Scientist: How does a small helical binder hold a surface where greasy patches lie among charged side chains? That is the problem posed by this archaeal CBS domain-containing protein.

The target is: MIVKDIMHTVTKISSNLSISKVAEIMDEKSIGSVLIEEDNEVIGIATERDILRKVVARGSNPDELKIRRIMTPDIITIDLNEDAVEAGRIMEQNKIRRIVVTENGKIVGIVTANSIAKNLKYVMARDTSKYVRPEY

The starting minibinder is: HRRRRSERSEQLREFRRMQRRIMQQFDELVDRHEEDDDDDDDDDAVNSFLSEVLKLYEAFMRLRRRIRRLERQ

A model of the two together, with the target as the first chain:
Amino acid sequence: MIVKDIMHTVTKISSNLSISKVAEIMDEKSIGSVLIEEDNEVIGIATERDILRKVVARGSNPDELKIRRIMTPDIITIDLNEDAVEAGRIMEQNKIRRIVVTENGKIVGIVTANSIAKNLKYVMARDTSKYVRPEY
Amino acid sequence: HRRRRSERSEQLREFRRMQRRIMQQFDELVDRHEEDDDDDDDDDAVNSFLSEVLKLYEAFMRLRRRIRRLERQ
Repeated sequence: MIVKDIMHTVTKISSNLSISKVAEIMDEKSIGSVLIEEDNEVIGIATERDILRKVVARGSNPDELKIRRIMTPDIITIDLNEDAVEAGRIMEQNKIRRIVVTENGKIVGIVTANSIAKNLKYVMARDTSKYVRPEY
Repeated sequence: HRRRRSERSEQLREFRRMQRRIMQQFDELVDRHEEDDDDDDDDDAVNSFLSEVLKLYEAFMRLRRRIRRLERQ
């Protein structure tokens, strides 16, 4: 099972959007993370947790702050042809919940811890039904 | 030869039962992770969840390899 088979589409947004606007986009699309783009280059990632911890919990005004002020600029990536188990190990080692997927250096998707778990369960269940048969 | 086939069949059944038990443990782990929603979903909780998920998966795959080897005899 490779990363390509389990990755999700990714939403890219401008680094100049207000945090309020980004929260609105997350809500409208039912997504928990967005990639931050500036000059056609992804420069970071922001999550719902970032907004909660860095804005709401601090009493900051999300209308007046830009998303780039709270984004995480160091993006950890994995190639889409890598093993999904390896993606899980990288996420575990770096204590992250999401890993960004690349194809030839271009960002094409994102993988979550829950996506890994669900797909590993599917692999095991399919394989078990293949071997479960009458006792003959 | 006939006794060996019976012993192999018993061993295969045991390995498959162990795989089903791992599947049950996996399901319980996932359900427990979803029940622990809210603000306790920190980086350490995700790291622990992933570690256990990967350990169960690897144990399942080790049994799969043993089953396949036994089936080739």

Colleague: Its first helix lies against target Lys121 and Met124, its second runs across target Val85, Met91 and Leu120, and an acidic loop between them approaches target Arg49 and Arg97. Every structure and change in binding here is computed, not measured.

Scientist: The start is our reference until a binder mutation improves on it. Where does p.Arg3Leu/p.Met23Tyr land?

Colleague: Above it in predicted binding, so it becomes the reference. In the first helix, Met23 rests on target Met124 and Ala125; Tyr23 also covers Lys121. Position 3 makes no lasting contact either way, so the broad ring is the likelier cause, though it isn't tested alone.

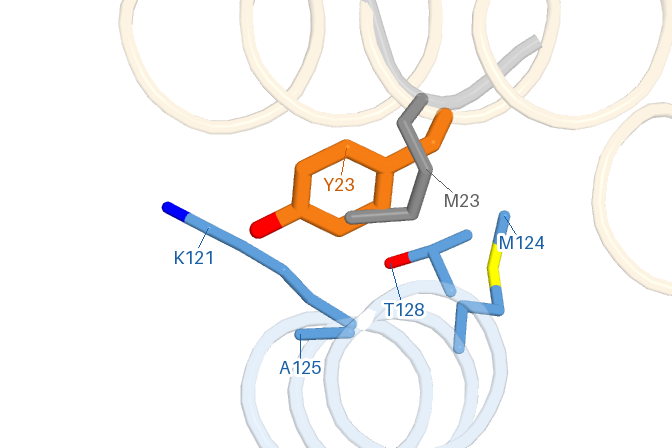
Mutation p.Met23Tyr beside target Lys121, Met124 and Ala125, with the old side chain gray, the new one orange and target residues blue. These views use one predicted model apiece and draw its polar contacts as dashes; the description keeps to bonds found in a majority of the models.

Scientist: Does p.Phe26Lys/p.Leu50Glu help or hurt?

Colleague: It hurts predicted binding badly, leaving no reliable pose. Phe26 lies against target Ala117, Leu120, Lys121 and Met124, and Leu50, in the second helix, against Met91, Glu92 and Ala113. Burying charges there is probably costly.

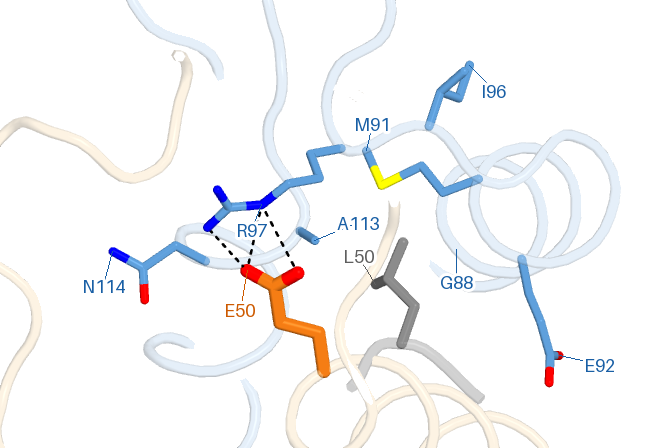
Mutation p.Leu50Glu near target Met91, Glu92 and Ala113.

Scientist: True or false: p.Arg16Ala/p.Tyr23Glu/p.Glu58Gln would favor binding.

Colleague: False; it is predicted to weaken it. Glu23 trades the ring's packing for hydrogen bonds to target Thr128 and the Ala125 backbone. Gln58 loses the salt bridge to target Arg89, and position 16 shifts from Tyr131 to Val132. The new bonds may not repay those losses.

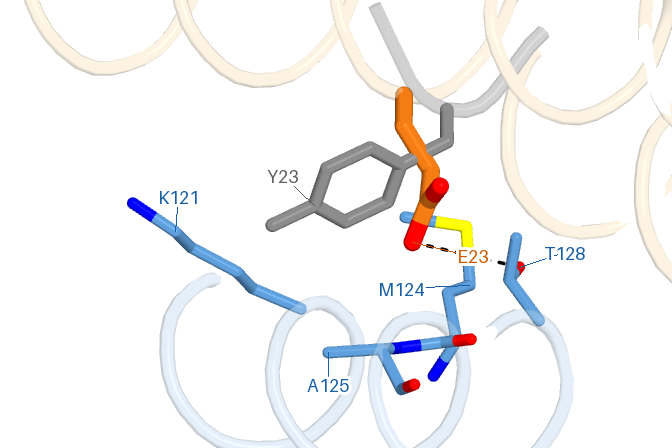
Mutation p.Tyr23Glu near target Met124, Ala125 and Thr128.

Scientist: Is p.Phe26Ala/p.Val30Phe/p.Tyr57Phe worse than the reference?

Colleague: No, it's predicted to be better, and becomes the reference. Ala26 gives up most of its packing, but where Val30 only grazes target Ala117, Phe30 covers Ala117, Lys118 and Lys121. In effect, the ring moves one helical turn along. Phe57 keeps target Val85, Leu120 and Met124 and adds Val123. The credit can't be divided.

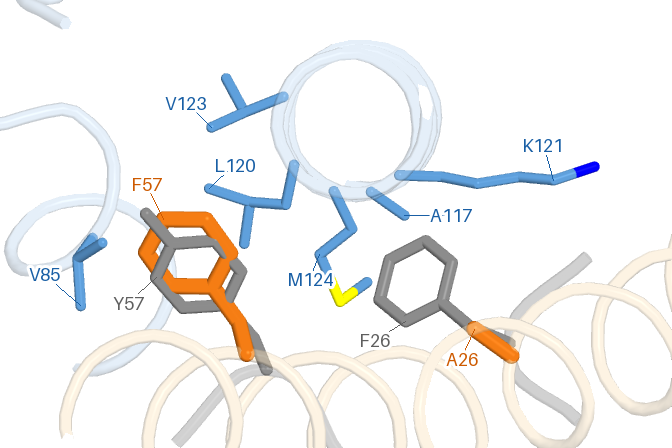
Mutations p.Tyr57Phe and p.Phe26Ala near target Val85, Leu120 and Met124.

Scientist: Where does p.Asp43Glu/p.Leu56Tyr/p.Phe57Ile fall?

Colleague: Far below the reference, with no dependable pose predicted. Asp43 normally pairs with target Arg97, Leu56 skims Met124, and Phe57 fills the patch around Leu120. Branched isoleucine may fit that patch poorly, or Tyr56 may crowd it.

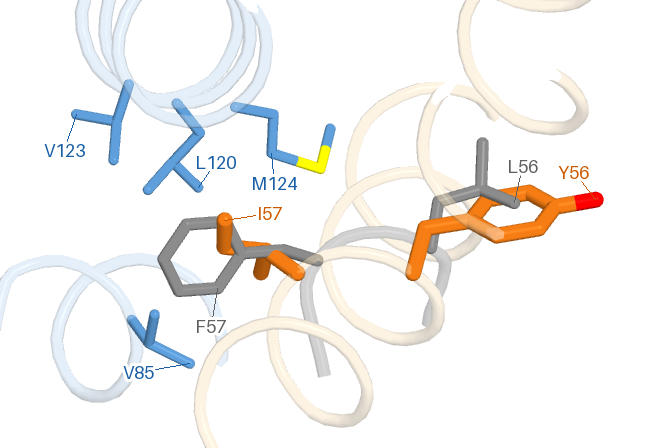
Mutations p.Phe57Ile and p.Leu56Tyr near target Leu120, Val123 and Met124.

Scientist: Is p.Arg20Ile/p.Asp41Ala a help or a hindrance?

Colleague: Neither, by prediction, so the reference stays. Ile20 loses the contact with target Thr128. In the loop, Ala41 drops the salt bridge to target Arg49, and its backbone bonds to Arg97 instead. Both old side chains seem dispensable.

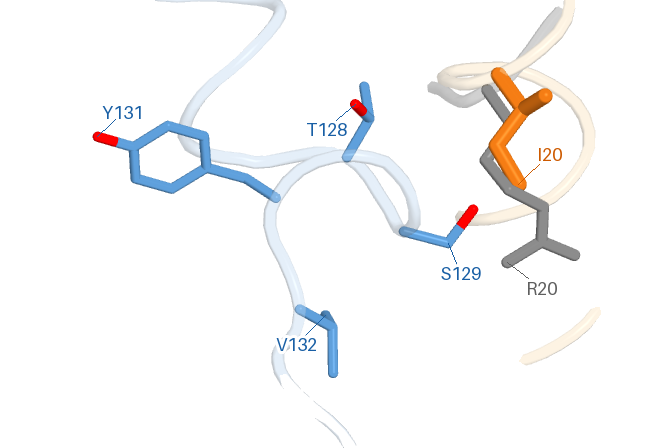
Mutation p.Arg20Ile near target Thr128 and Tyr131.

Scientist: True or false: p.Arg16Ala/p.Asp41Arg/p.Phe49Leu would strengthen binding.

Colleague: False; predicted binding falls sharply. Ala16 still touches target Tyr131, but Arg41 hardly reaches target Arg49, which may repel it. Leu49 only brushes target Ala117, where Phe49 sits firmly, and binder His33 loses its hydrogen bond to target Asn114.

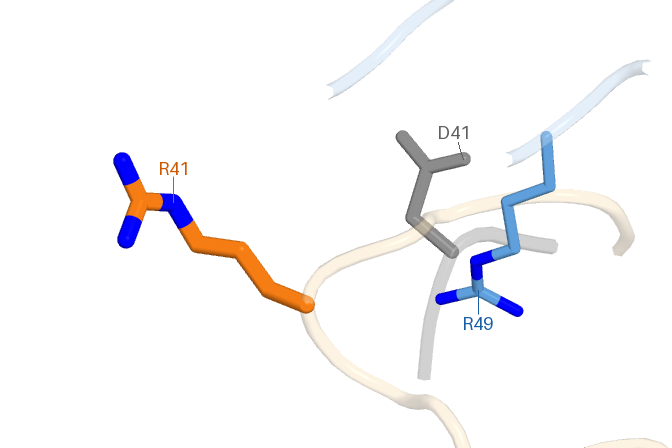
Mutation p.Asp41Arg near target Arg49, with the old binder laid onto the new pose.

Scientist: Does p.Arg16Met/p.His33Phe/p.Phe57Trp bind less well?

Colleague: No, the predictions are comparable. Met16 keeps target Tyr131, and Trp57 covers the same patch as Phe57, suggesting room for a larger ring. Phe33 cannot hydrogen-bond to target Asn114, so that bond looks inessential.

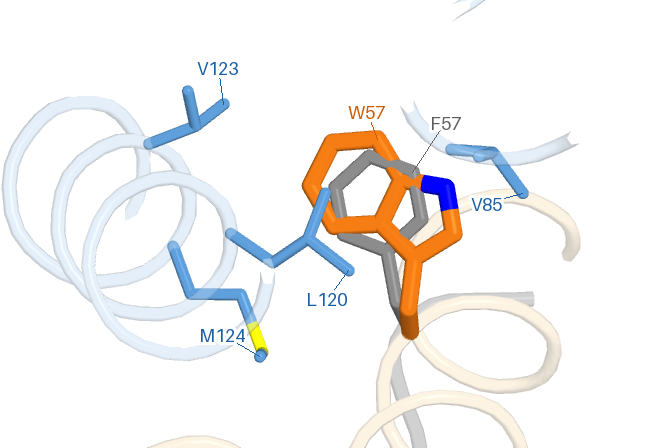
Mutation p.Phe57Trp near target Val85, Leu120, Val123 and Met124.

Scientist: Where does p.Asp44Met/p.Leu50Tyr/p.Phe60Arg stand?

Colleague: Far below the reference; the prediction yields no trustworthy pose. Asp44 has no steady partner to lose. Leu50 nestles against target Gly88, Met91 and Ala113, where tyrosine may be too bulky, and Arg60 replaces a ring lying on Met124 and Asp127. Either could be responsible.

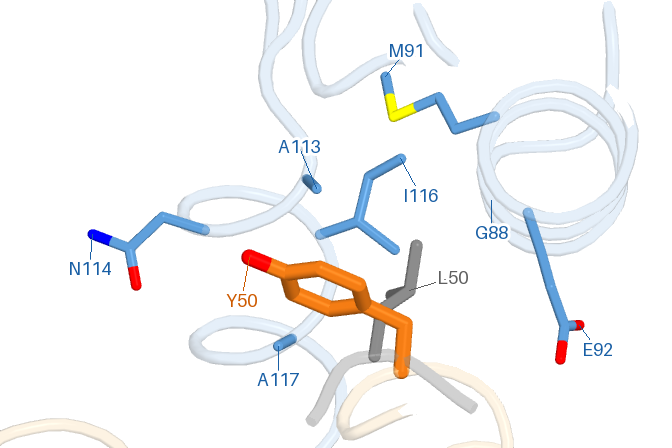
Mutation p.Leu50Tyr near target Gly88, Met91 and Ala113.

Scientist: Does p.Asp41Glu/p.Phe57Tyr/p.Arg64Gln help or hurt?

Colleague: Neither, as modelled. Glu41 exchanges the salt bridge for backbone bonding to target Arg97, and Tyr57 keeps the same neighbors, which hints that p.Tyr57Phe contributes little to the earlier gain. Gln64 loses a salt bridge to target Asp127 but also escapes the like charge of Arg126, perhaps an even trade.

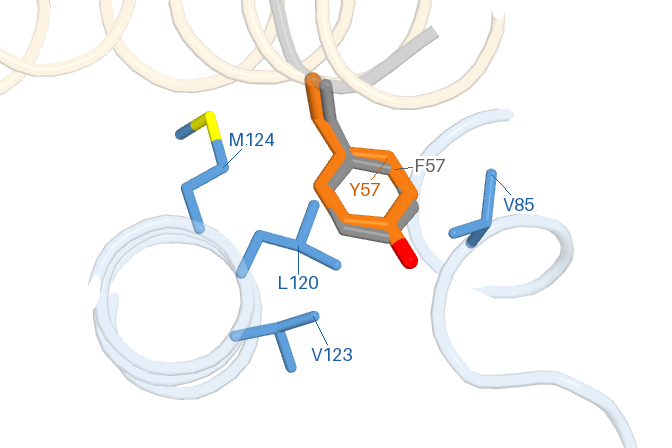
Mutation p.Phe57Tyr near target Val85, Leu120, Val123 and Met124.

Scientist: True or false: p.Asp41Asn/p.Glu58Asp would improve binding.

Colleague: False; predicted binding is about unchanged. Asn41 leaves target Arg49 for a backbone bond to Arg97, and the shorter Asp58 still pairs with Arg89. Length seems unimportant for that acid.

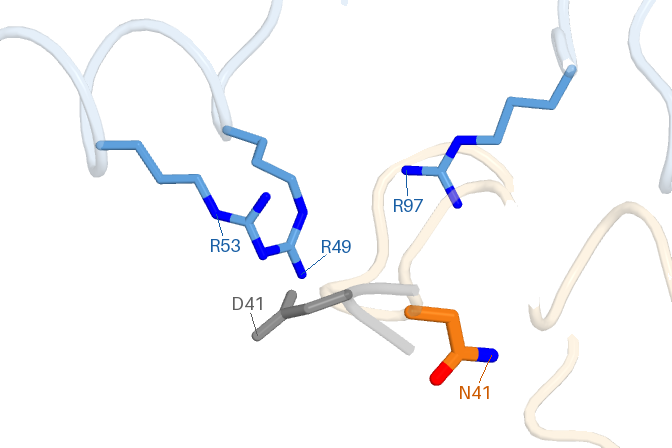
Mutation p.Asp41Asn near target Arg49 and Arg97.

Scientist: Is p.Tyr23His/p.Phe30Tyr/p.Asp44Thr worse than the reference?

Colleague: Yes, far worse by prediction. His23 loses target Lys121 and picks up Thr128. Tyr30 hydrogen-bonds to the target's Ala117 backbone but lets go of Lys118, while position 44 stays unengaged. Binder Arg64 and Arg68 also come near target Lys130, a possible repulsion.

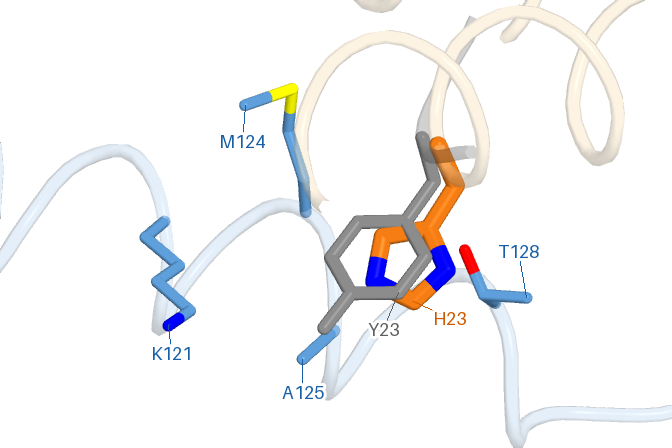
Mutation p.Tyr23His near target Lys121, Met124 and Thr128.

Scientist: And where does p.Phe30Tyr/p.Asp41Tyr land?

Colleague: Far below the reference in predicted binding. Tyr30 again gains the backbone bond and loses target Lys118, while Tyr41 leaves Arg49 and finds no partner. Two large drops sharing Tyr30 suggest that its hydroxyl disturbs the packing, though neither round isolates it.

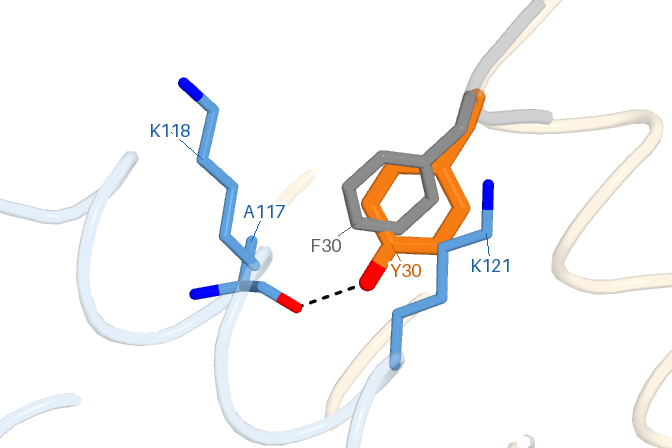
Mutation p.Phe30Tyr near target Ala117, Lys118 and Lys121.

Scientist: Does p.Asp41Gln/p.Asp43Arg/p.Phe60His help or hurt?

Colleague: Neither, in the predictions. Gln41 shifts its backbone bond from target Arg49 to Arg97. Arg43 loses the salt bridge to Arg97 but lies against it and bonds to the target's Lys95 backbone, perhaps offsetting the like charge. His60 preserves the ring's packing and adds a hydrogen bond to target Asp127.

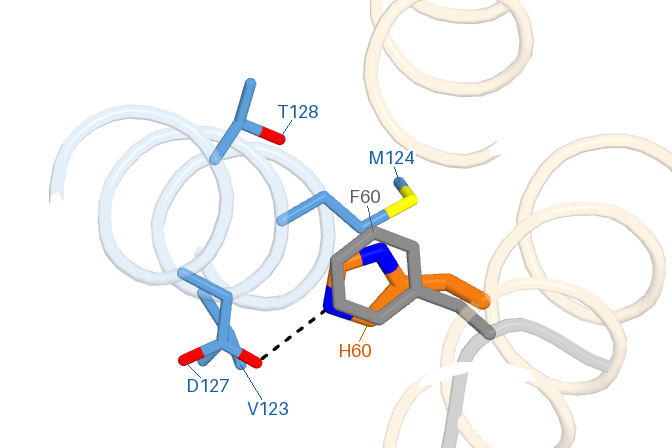
Mutation p.Phe60His near target Met124 and Asp127.

Scientist: True or false: p.Tyr23Glu/p.Phe49Tyr would favor binding.

Colleague: False; it is predicted to weaken it greatly. Glu23 abandons target Lys121, Met124 and Ala125, touching only Thr128. Tyr49 stays on target Ala117, but binder Phe30 loses that contact. Both mutations may loosen the first helix.

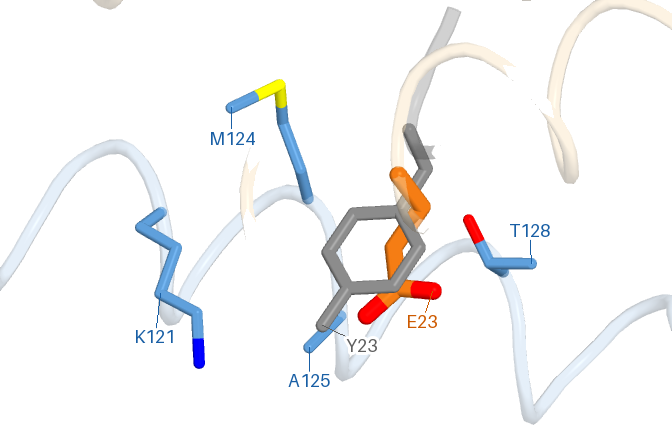
Mutation p.Tyr23Glu near target Lys121, Met124, Ala125 and Thr128.

Scientist: Is p.Arg20Ile/p.Asp39Glu a weaker binder?

Colleague: No, it's predicted to be comparable. This time Ile20 retains target Thr128, and loop position 39 has no stable contact with either acid, so little changes.

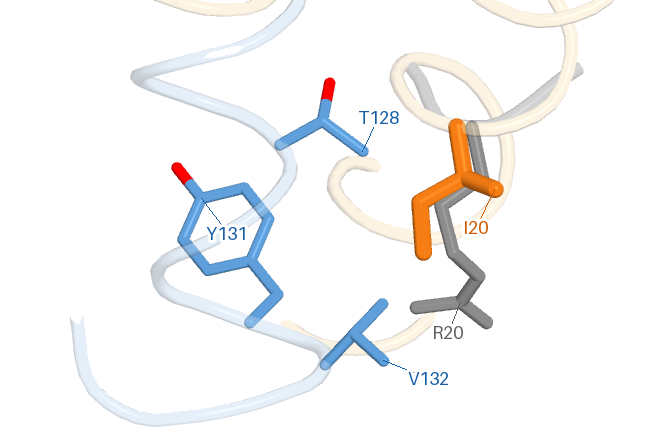
Mutation p.Arg20Ile near target Thr128, Tyr131 and Val132.

Scientist: Which design comes out best overall?

Colleague: The reference from round four, carrying p.Arg3Leu/p.Met23Tyr/p.Phe26Ala/p.Val30Phe/p.Tyr57Phe. It is predicted to bind far better than the start, with a confidently modelled interface.

Its sequence is: HRLRRSERSEQLREFRRMQRRIYQQADELFDRHEEDDDDDDDDDAVNSFLSEVLKLFEAFMRLRRRIRRLERQ

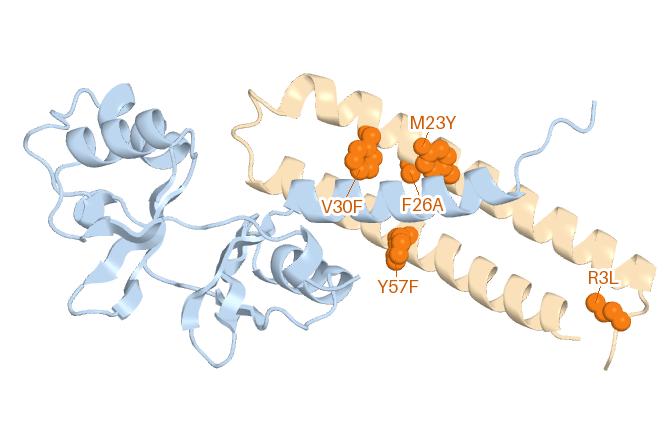
The final complex, with the target pale blue, the binder pale orange and side chains that differ from the start as orange spheres.

Scientist: So what does this target want from a binder?

Colleague: The predictions favor broad packing along the target helix from Ala117 to Ala125. On the binder, that means tyrosine at 23, phenylalanine at 30 alongside a small residue at 26, phenylalanine at 49, and a ring at 57, where phenylalanine, tyrosine and tryptophan all serve. They favor leucine at 50 against target Met91, phenylalanine or histidine at 60, and probably an acid at 58 facing target Arg89. Binder positions 20, 39, 43 and 64 look tolerant, as does 41 apart from arginine and tyrosine.

Because mutations come in groups, the warnings are inferences: avoid glutamate at 23, an added hydroxyl at 30 or 49, charge or extra bulk at 50, and losing the ring at 57. Here, a new hydrogen bond seldom appears to make up for lost packing.